User: The target is the LysM peptidoglycan-binding domain-containing protein from Massilia, and the starting binder is the first reference.
Target sequence: MTDFEKWQQGLVLHSGKPHWQMYDCEVKAALGDYNRHLSGTPGYIAMDWMLIKAMLWTESGGENPQWKIKPLQIGVGTDAGMNAVLGDKEGGDLIMPPALRSSINTHTIRSNPAHNIRGGIGYLLMRMANFAHKSIREPNAPIEQTKVAPGESLERIAKRVHSTVEVMRELNPRANILHIGDVVRFQKAKVEKVITGWSPINLASIAKNYNGNGDARYLTKLEFAIGLVRKQQGAKCEQ
Starting binder sequence: MAELIAQLNPEQRVELAELLNFFDNQSARARRRRREFSDDDDDDDDDDADREIEAENRASIRAFLEELLAQ

Predicted structure:
């Protein structure tokens, strides 16, 4: 019997046990927080909690010694994925709700199962999000004027007046060549990182974005696990 | 650790083999993530990260064996 078939048999034999359901309410609560935080981003579709449960069963499962420590298996060793989602360079700072981000750290994500689950969901969503840098005007910023100083390009003027090149091009469409003393218009603006879209939610995209190519059977495991997850009643959750 | 492994019955040896395979898969993922999120010029950092993972896994395996034999 293959290792995959042994894994399947273990799931069939054990996954109905109560301790395999112990994270149901944490997953639902975590996704509720993420969905509220991300609902305004372009193209966001709420993640089904049963997909995360299938991931829990695939990543560790209730009989694995890691189940009560790192159920989604983020933070194993010096995990670069953990560092990416907790940092501010890969978009984790836009993905995680502020309350979670202020309480989670490299120690708690590795040792507190609730933080491990929330961190793992955050990592998945970070990988599924599309990011871009865009010029964002200050709210209600007035259109102001300044004069071109010697040696100034539009880029240098934008830095001096706390605007962006994109905004200044929009406000000064005829300013291809700048002469000293020319009057240019600006609005205060900054380049900010924003979420611009999302990868489709399906088992293949989850396998690609969470596992990558580390386990060749990850997608097949998810397909088998979700079949069993859908046959079960979810845990009753307190409000 | 060899002395603990020698005390296992056949069923317990299967459980150890499954745990070892689980840790091998997790180590492979950790190495892939390091490559994906970092510059490719830090071979010394990769060796240190692999040693940290190996140490954590060795400790987990020892604890697993001790619990298994204490049943």
């Amino acid at each position: 019997m293959t290792d995959f078939e042994k894994w399947q048999q273990g799931l069939v034999l054990h996954s109905g046990k109560p301790h395999w359901q112990m994270y149901d309410c944490e997953v639902k609560a975590a996704l509720g927080d993420y969905n509220r935080h991300l609902s305004g981003t372009p193209g966001y579709i709420a993640m089904d909690w049963m997909l995360i449960k299938a991931m829990l069963w695939t990543e560790s499962g209730g009989e694995n010694p890691q189940w009560k420590i790192k159920p989604l298996q983020i933070g194993v060793g010096t995990d670069a994925g953990m560092n990416a989602v907790l940092g501010d360079k890969e978009g984790g700072d836009l993905i995680m709700p502020p309350a979670l981000r202020s309480s989670i750290n490299t120690h708690t994500i590795r040792s507190n199962p609730a933080h491990n689950i929330r961190g793992g969901i955050g990592y998945l969503l970070m990988r599924m999000a599309n990011f871009a840098h865009k010029s964002i005007r200050e709210p209600n910023a007035p259109i102001e004027q300044t004069k071109v100083a010697p040696g100034e390009s539009l880029e240098r003027i934008a830095k001096r007046v706390h605007s962006t090149v994109e905004v200044m091009r929009e406000l000064n469409p005829r300013a291809n060549i700048l002469h000293i003393g020319d009057v240019v218009r600006f609005q205060k603006a900054k380049v900010e990182k924003v979420i611009t879209g999302w990868s489709p939610i399906n088992l293949a995209s989850i396998a690609k974005n969470y596992n990558g190519n580390g386990d060749a059977r990850y997608l097949t495991k998810l397909e088998f696990a979700i079949g069993l997850v859908r046959k079960q009643q979810g845990a009753k959750c307190e409000q | 650790m060899a002395e603990l492994i020698a005390q296992l019955n056949p069923e317990q040896r299967v459980e150890l083999a499954e745990l070892l395979n689980f840790f091998d898969n997790q180590s492979a993922r950790a190495r892939r993530r390091r490559r994906e999120f970092s510059d490719d010029d830090d071979d010394d950092d990769d060796d240190d990260a692999d040693r940290e993972i190996e140490a954590e896994n060795r400790a987990s395996i020892r604890a697993f064996l001790e619990e298994l034999l204490a049943q």
All structures and binding effects here are computed from models, and none has been tested in the laboratory. Relative to the reference, would p.Arg33Phe, in the binder's helix 2, be expected to raise or lower binding to the target?

Advisor: Lower it, most likely, and by a large margin. In the reference, binder Arg33 forms a salt bridge with target Asp79, packs against Tyr123 and hydrogen-bonds to the backbone of Tyr210. With Phe33, the model no longer settles on a reliable way of docking. A likely reason is that phenylalanine has no charge to pair with Asp79. The reference keeps Arg33.

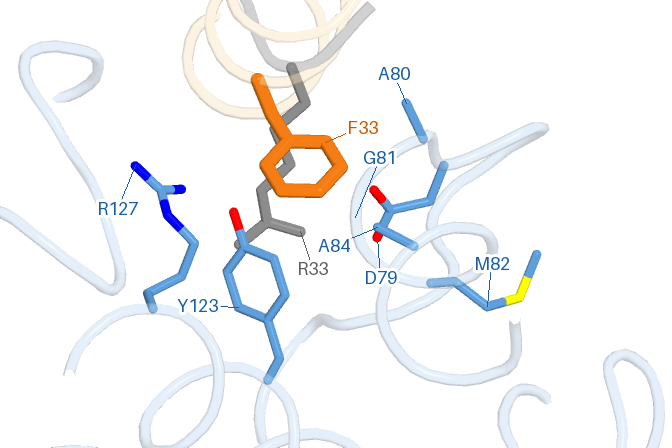
Close-up of p.Arg33Phe, with the old side chain in gray, the new one in orange and target residues, including Asp79, Tyr123 and Arg127, in blue. Here and below, any dashes link polar atoms that lie close in one sampled model; a bond that most other predictions lack is treated as absent in the text.

User: Might the p.Glu56Tyr variant, changed in helix 3, be expected to bind the target more poorly?

Advisor: Yes, much poorer binding is expected. Glu56 makes only slight contact with target Gly77 in this reference, and the Tyr56 variant has no dependable predicted pose. Tyrosine is bulkier and lacks the negative charge, but so slight a starting contact doesn't explain so large a drop. Glu56 stays.

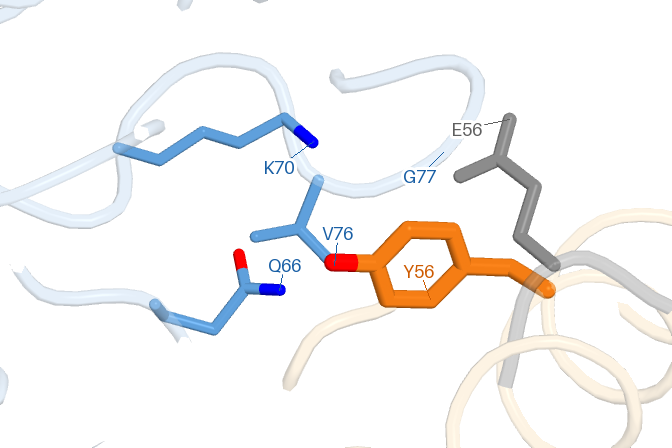
Close-up of p.Glu56Tyr, with target residues Gln66, Lys70, Val76 and Gly77.

User: I was wondering whether you might tell me if p.Asn25Phe, in helix 2, makes this binder a weaker binder of the target.

Advisor: Yes, a weaker binder, by prediction. Asn25 has no lasting contact with the target here, and the model cannot place the Phe25 variant with confidence. The contacts therefore give no clear reason for the loss. The reference is still the starting binder.

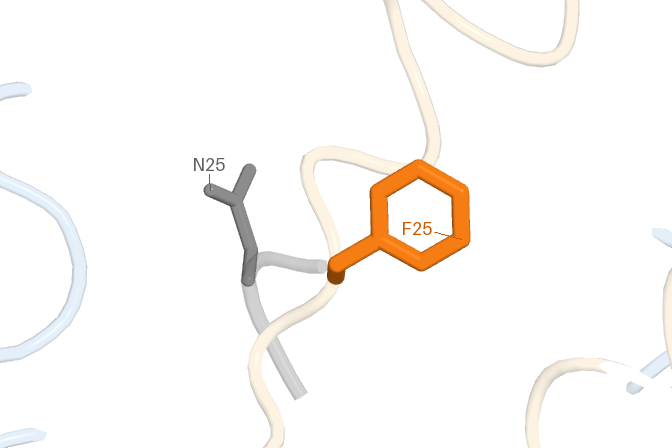
Close-up of p.Asn25Phe, where no target residue is close enough to be drawn.

User: Back at position 33, would p.Arg33Gln be expected to raise or lower binding? Glutamine is at least polar.

Advisor: Lower it, most likely, and again by a lot. The arginine's salt bridge with Asp79, its packing on Tyr123 and its hydrogen bond to the Tyr210 backbone are all at stake, and the Gln33 variant has no trustworthy pose. Glutamine can hydrogen-bond but is uncharged. Since phenylalanine fares badly too, the positive charge is probably what matters. Arg33 remains.

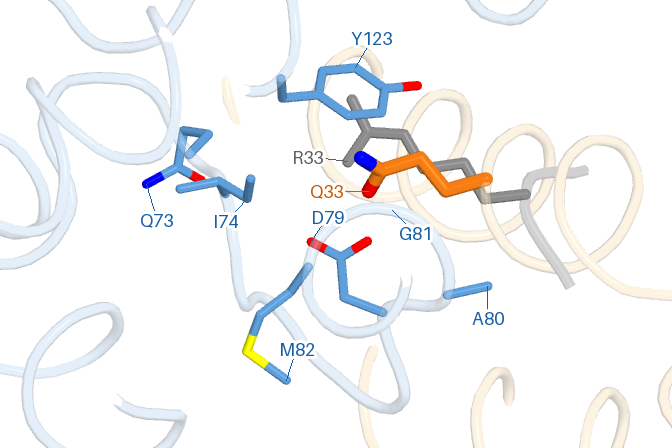
Close-up of p.Arg33Gln, with target residues including Gln73, Asp79, Ala80 and Tyr123.

User: Might the p.Glu18Met variant, also in helix 2, be expected to bind the target more poorly?

Advisor: No; it should bind better, according to the model. Glu18 has no stable target contact, whereas Met18 packs against Trp7, Gly10 and Trp20. The whole pose shifts: binder Val14 now packs on Lys6 and Gln9, and Glu15 hydrogen-bonds to His14, while Glu52 gives up its hydrogen bond to Thr78. An uncharged, nonpolar side chain probably suits this tryptophan-rich surface better than glutamate. Met18 joins the reference.

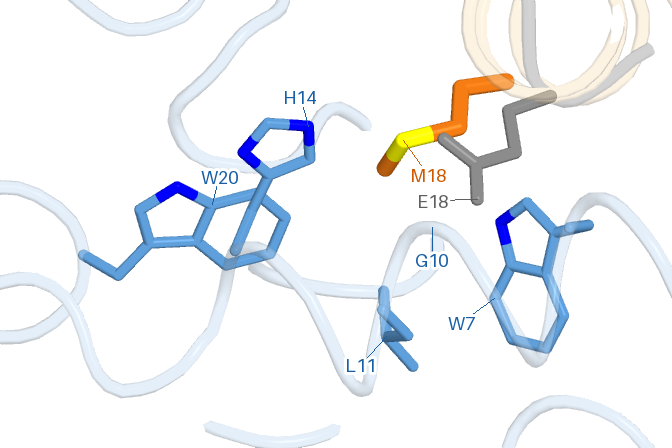
Close-up of p.Glu18Met, with target residues Trp7, Gly10, Leu11, His14 and Trp20.

User: With Met18 in place, does the helix 2 combination p.Asn25Ser/p.Gln26Ala/p.Ala28Lys make this a weaker binder of the target?

Advisor: Yes, a far weaker binder is predicted. In the new reference, Asn25 hydrogen-bonds to the backbone of Thr58, Gln26 packs on Val76 and Ala28 packs on Gly214. None of the replacements has a reliably modeled position. Shortening two polar side chains while adding a charged one may disturb this surface, but the changes come together, so the blame can't be divided. All three are dropped.

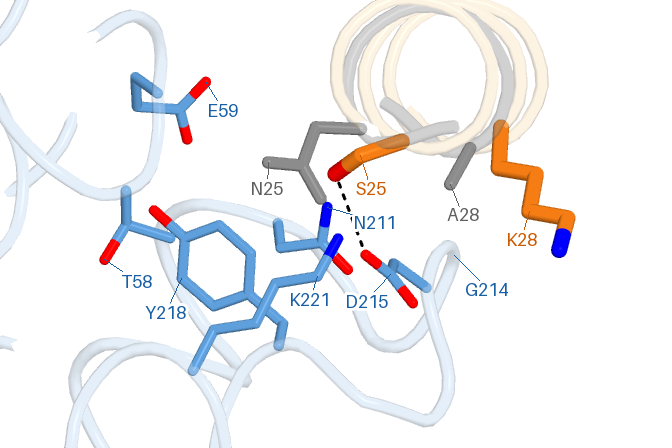
Close-up of p.Asn25Ser and p.Ala28Lys, with target residues including Thr58, Gly214, Asp215 and Lys221.

User: Relative to the reference, would p.Asp46Asn, in the acidic stretch at the start of helix 3, be expected to raise or lower binding?

Advisor: Neither; it would likely leave binding unchanged. Neither Asp46 nor Asn46 has a lasting contact with the target, so removing this one charge probably has little to act on. The reference keeps Asp46.

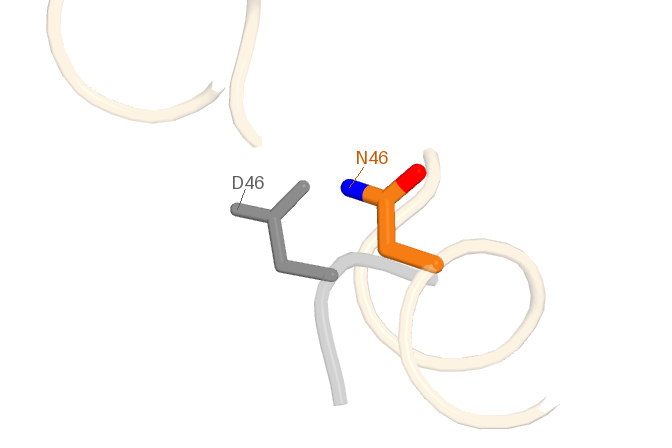
Close-up of p.Asp46Asn, where no target residue is close enough to be drawn.

User: Might the p.Leu19Phe/p.Ile53Leu/p.Glu67Met variant be expected to bind more poorly? The first change is in helix 2, the others in helix 3.

Advisor: No; better binding is expected. Leu19 only grazes Asn64, while Phe19 packs on Asn64 and Pro65. Leu53 gains slight contact with Val76 and Gly77, and position 67 has no stable contact before or after. Elsewhere, Met18 reaches Leu11, Asp24 forms a salt bridge with Lys221 and Arg29 packs on Asn211, though Phe22 leaves Asn64. The larger aromatic ring at 19 is a plausible contributor, but no single change can be credited. All three enter the reference.

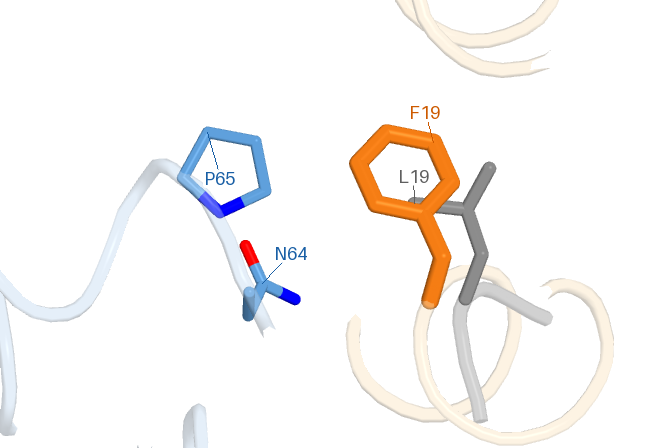
Close-up of p.Leu19Phe, with target residues Asn64 and Pro65.

User: In that updated reference, does p.Glu36Tyr, in helix 2, make a weaker binder of the target?

Advisor: Yes, a much weaker binder, by prediction. Glu36 has a salt bridge with target Arg127; Tyr36 packs on Glu90 instead, and the pose shifts. Arg32 loses its contacts with Gly212, including a hydrogen bond to its backbone, and Arg29 loses Asn211. Phe22 and Asn25 gain packing on Asn64 and Glu59, apparently without making up for this. Losing the negative charge opposite Arg127 is the likeliest problem. Glu36 stays.

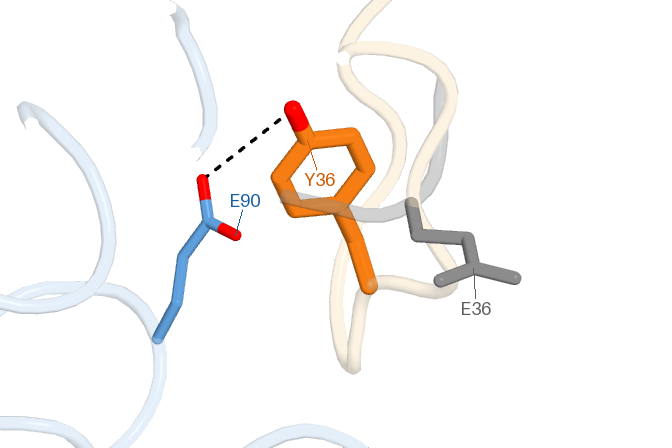
Close-up of p.Glu36Tyr, with target residue Glu90.

User: Would p.Val14Gln/p.Met18Tyr/p.Phe19His/p.Ser38Leu be expected to raise or lower binding? Three sit in helix 2 and Ser38 is in a loop.

Advisor: Lower it, most likely, and severely. Val14 packs on Lys6 and Gln9, Met18 on Trp7, Gly10, Leu11 and Trp20, and Phe19 on Asn64 and Pro65, while Ser38 just brushes Ala80. The variant has no credible pose. Putting more polar side chains at the three packed positions may weaken them, but the combination doesn't show which change does the harm. The reference is unchanged.

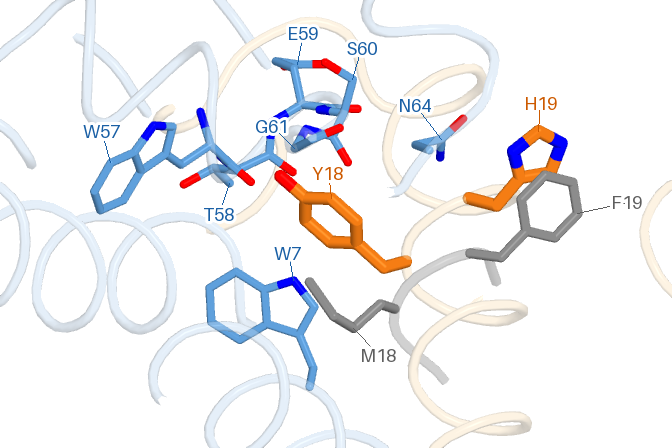
Close-up of p.Met18Tyr and p.Phe19His, with target residues including Trp7, Trp57, Glu59 and Asn64.

User: Might the p.Asp24Arg variant, in helix 2, be expected to bind the target more poorly?

Advisor: Yes, poorer binding is expected. Asp24 pairs with Lys221, although it also lies near the like-charged Asp215. Arg24 loses that salt bridge and makes only slight contact with Asp3. Val14 and Glu15 also lose their contacts with Lys6, Gln9 and His14, despite new ones from Phe22 to Glu59 and Asn25 to Gly214. A positive side chain cannot pair with Lys221, which probably contributes. Asp24 is retained.

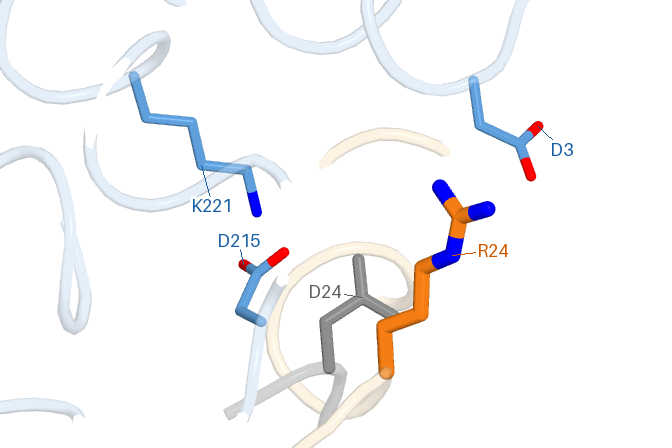
Close-up of p.Asp24Arg, with target residues Asp3, Asp215 and Lys221.

User: Does the helix 2 combination p.Val14Gly/p.Phe19Tyr/p.Asn21Glu make this a weaker binder?

Advisor: Yes, a weaker binder in the model. Gly14 loses the packing on Lys6 and Gln9, while Tyr19 keeps phenylalanine's contacts with Asn64 and Pro65. Asn21 packs on Trp7 and Lys221 and hydrogen-bonds to Lys221 and the Thr58 backbone; Glu21 instead sits near the like-charged Asp3. That repulsion and the lost valine side chain are both plausible causes, but they aren't separated. The reference keeps Val14, Phe19 and Asn21.

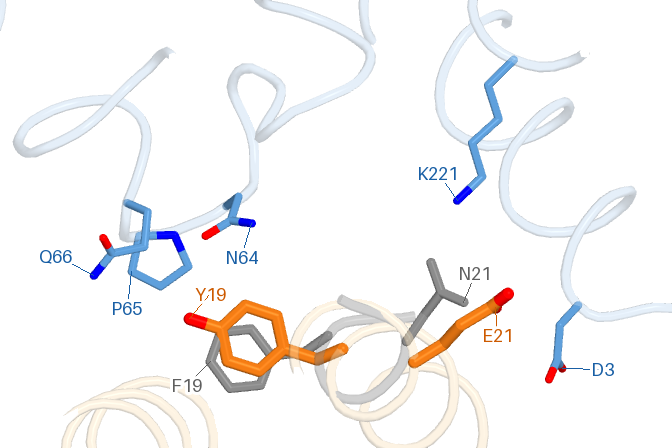
Close-up of p.Asn21Glu and p.Phe19Tyr, with target residues Asp3, Asn64, Pro65, Gln66 and Lys221.

User: Relative to the reference, would p.Phe64Ile, in helix 3, be expected to raise or lower binding?

Advisor: Lower it, most likely, and by a wide margin. Both Phe64 and Ile64 pack on target Pro65, but isoleucine is smaller and not aromatic, so the fit may be poorer. Val14, Glu15 and Met18 also lose packing on Gln9, His14 and Leu11, while Phe22 gains Asn64. The retained Pro65 contact leaves the size of the drop only partly explained. Phe64 stays.

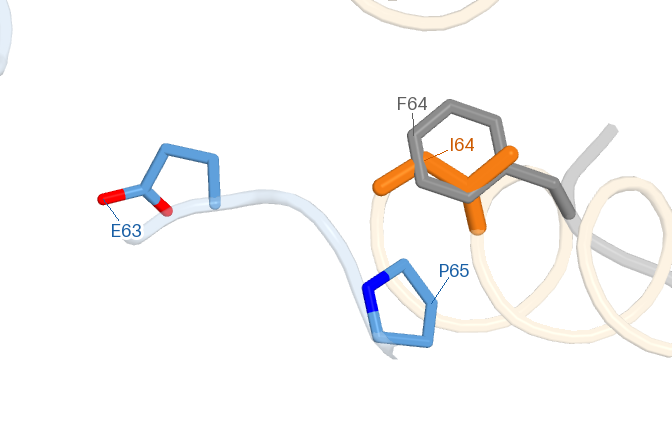
Close-up of p.Phe64Ile, with target residues Glu63 and Pro65.

User: Might the p.Glu15Asp/p.Asn25Leu/p.Arg34Tyr variant, all in helix 2, be expected to bind more poorly?

Advisor: Yes, far poorer binding is expected. Asp15 keeps the hydrogen bond to His14 but loses the packing there. Leu25 adds Thr58 and Asp215 to Asn25's packing on Tyr218, and position 34 stays at the margin, near Ala80. Asp24 loses its salt bridge with Lys221, which may hurt, but the contacts don't fully account for the fall or single out a change. None is kept.

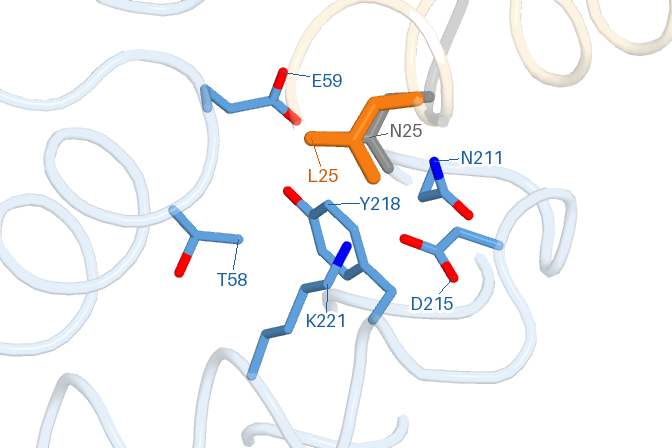
Close-up of p.Asn25Leu, with target residues including Thr58, Asp215, Tyr218 and Lys221.

User: Does p.Phe22Trp/p.Asn25Phe/p.Asn57Gln/p.Ser60Val make a weaker binder? The first two are in helix 2, the others in helix 3, and Phe25 looks poor on its own in the starting binder.

Advisor: Not weaker; much stronger, in fact, by prediction. Phe22 packs on Gln66 and Gln73, whereas Trp22 packs on Trp7, Gly10, Leu11 and Ser60 and hydrogen-bonds to the backbones of Trp57 and Ser60. Phe25 packs on Glu59 and Tyr218, and Val60 gains Pro65 and Gln66; Gln57 has no stable contact. Val14 loses Lys6 and Gln9. Tryptophan's large aromatic surface, with its polar NH group, probably suits its new site, but credit is shared. Phe25 now sits in a different background from the earlier variant. All four join the reference.

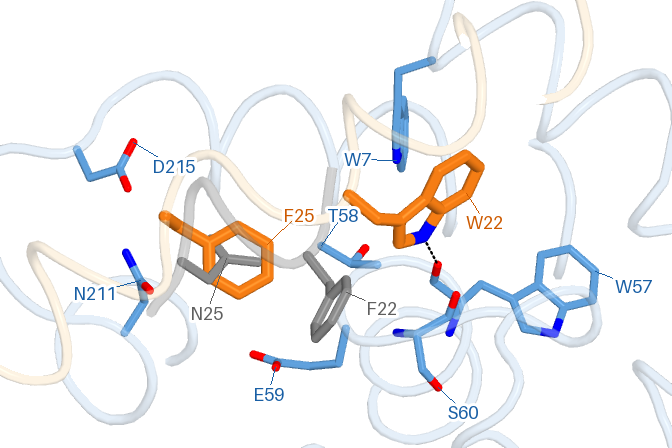
Close-up of p.Phe22Trp and p.Asn25Phe, with target residues including Trp7, Trp57, Glu59 and Ser60.

User: In this reference, would p.Gln26Ser/p.Glu36Ala/p.Glu52Ser/p.Glu56Lys be expected to raise or lower binding? Positions 26 and 36 are in helix 2, 52 and 56 in helix 3.

Advisor: Lower it, most likely, and drastically. Gln26 hydrogen-bonds to Gln73, Glu36 pairs with Arg127 and Glu52 packs on Thr78. Glu56 now forms a salt bridge with Lys70, hydrogen-bonds to Gln66 and the Gly77 backbone, and packs on Val76. The variant has no convincing pose. Removing negative charges opposite Arg127 and Lys70 is a likely problem, though the changes aren't separated. The reference stands.

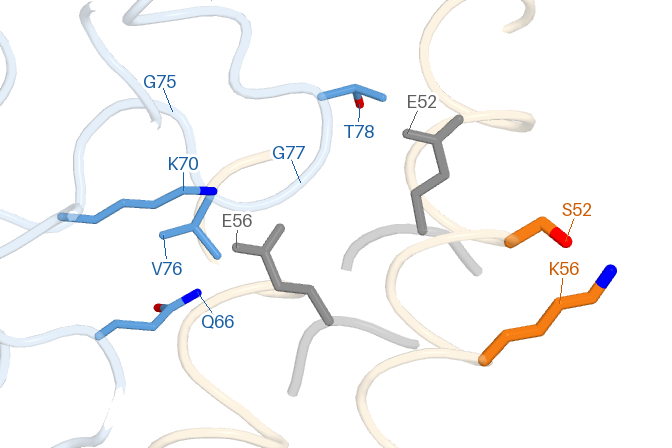
Close-up of p.Glu56Lys and p.Glu52Ser, with target residues including Gln66, Lys70, Val76 and Thr78.

User: Might the p.Met18Leu/p.Arg32Lys/p.Glu36Tyr/p.Leu53Met variant be expected to bind more poorly? Only position 53 lies in helix 3; the rest are in helix 2.

Advisor: Yes, much poorer binding is expected. Leu18 packs on Asp3 and Lys6, losing methionine's contacts with Gln9 and Gly10. Lys32 packs on Asn213 but loses arginine's hydrogen bond to the Asn211 backbone and its packing on Gly212. Tyr36 touches Arg127 without the salt bridge, and Met53 packs more firmly on Val76. Losing the charge at 36 is a likely contributor, since tyrosine there also does badly alone, but the other changes may matter too. The reference is unchanged.

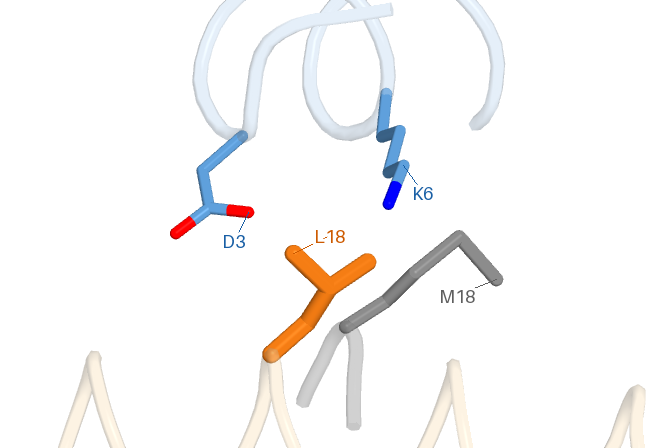
Close-up of p.Met18Leu, with target residues Asp3 and Lys6.

User: Which design is best overall, then?

Advisor: The best prediction is the reference carrying p.Glu18Met, p.Leu19Phe, p.Phe22Trp, p.Asn25Phe, p.Ile53Leu, p.Asn57Gln, p.Ser60Val and p.Glu67Met. It is expected to bind far better than the starting binder.
Final binder sequence: MAELIAQLNPEQRVELAMFLNWFDFQSARARRRRREFSDDDDDDDDDDADRELEAEQRAVIRAFLEMLLAQ

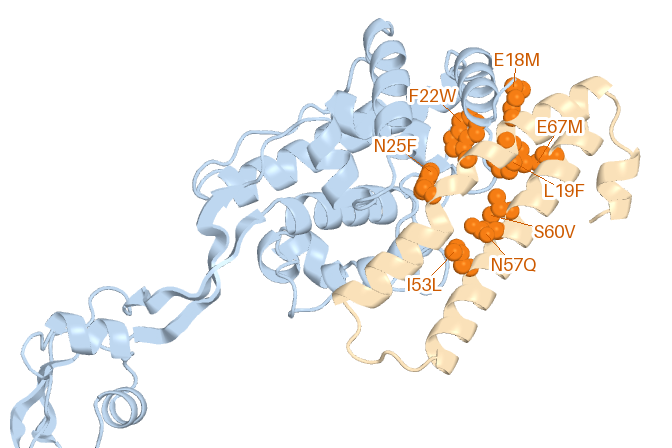
The whole final complex, with the target in pale blue, the binder in pale orange and the side chains that differ from the start as orange spheres.

User: What does this target want from a binder?

Advisor: The predictions favor charges matched to the target at the polar positions. Arg33 should stay positive opposite Asp79, as both uncharged replacements fail. Glu36 should stay negative opposite Arg127, and Asp24 opposite Lys221 and Arg217. Glu56 is also best kept: tyrosine fails alone, and lysine fails within a combination.

Between these, the predictions favor nonpolar and aromatic packing. Met18 suits the surface near Trp7 and Gly10 better than glutamate. Phe64 is preferred to isoleucine against Pro65. Phe19 and Val60 also pack on Pro65, and Trp22 fits among Trp7, Gly10, Leu11 and Ser60, but these three arrive in combinations, so their separate worth is unproven. Phe25 depends on context or on its companions: it is unfavorable alone in the starting binder, yet part of the best design.

What to avoid is losing or reversing a paired charge, and probably placing a negative side chain at position 21, near Asp3. Asp46, away from the interface, tolerates the loss of its charge but offers no predicted gain.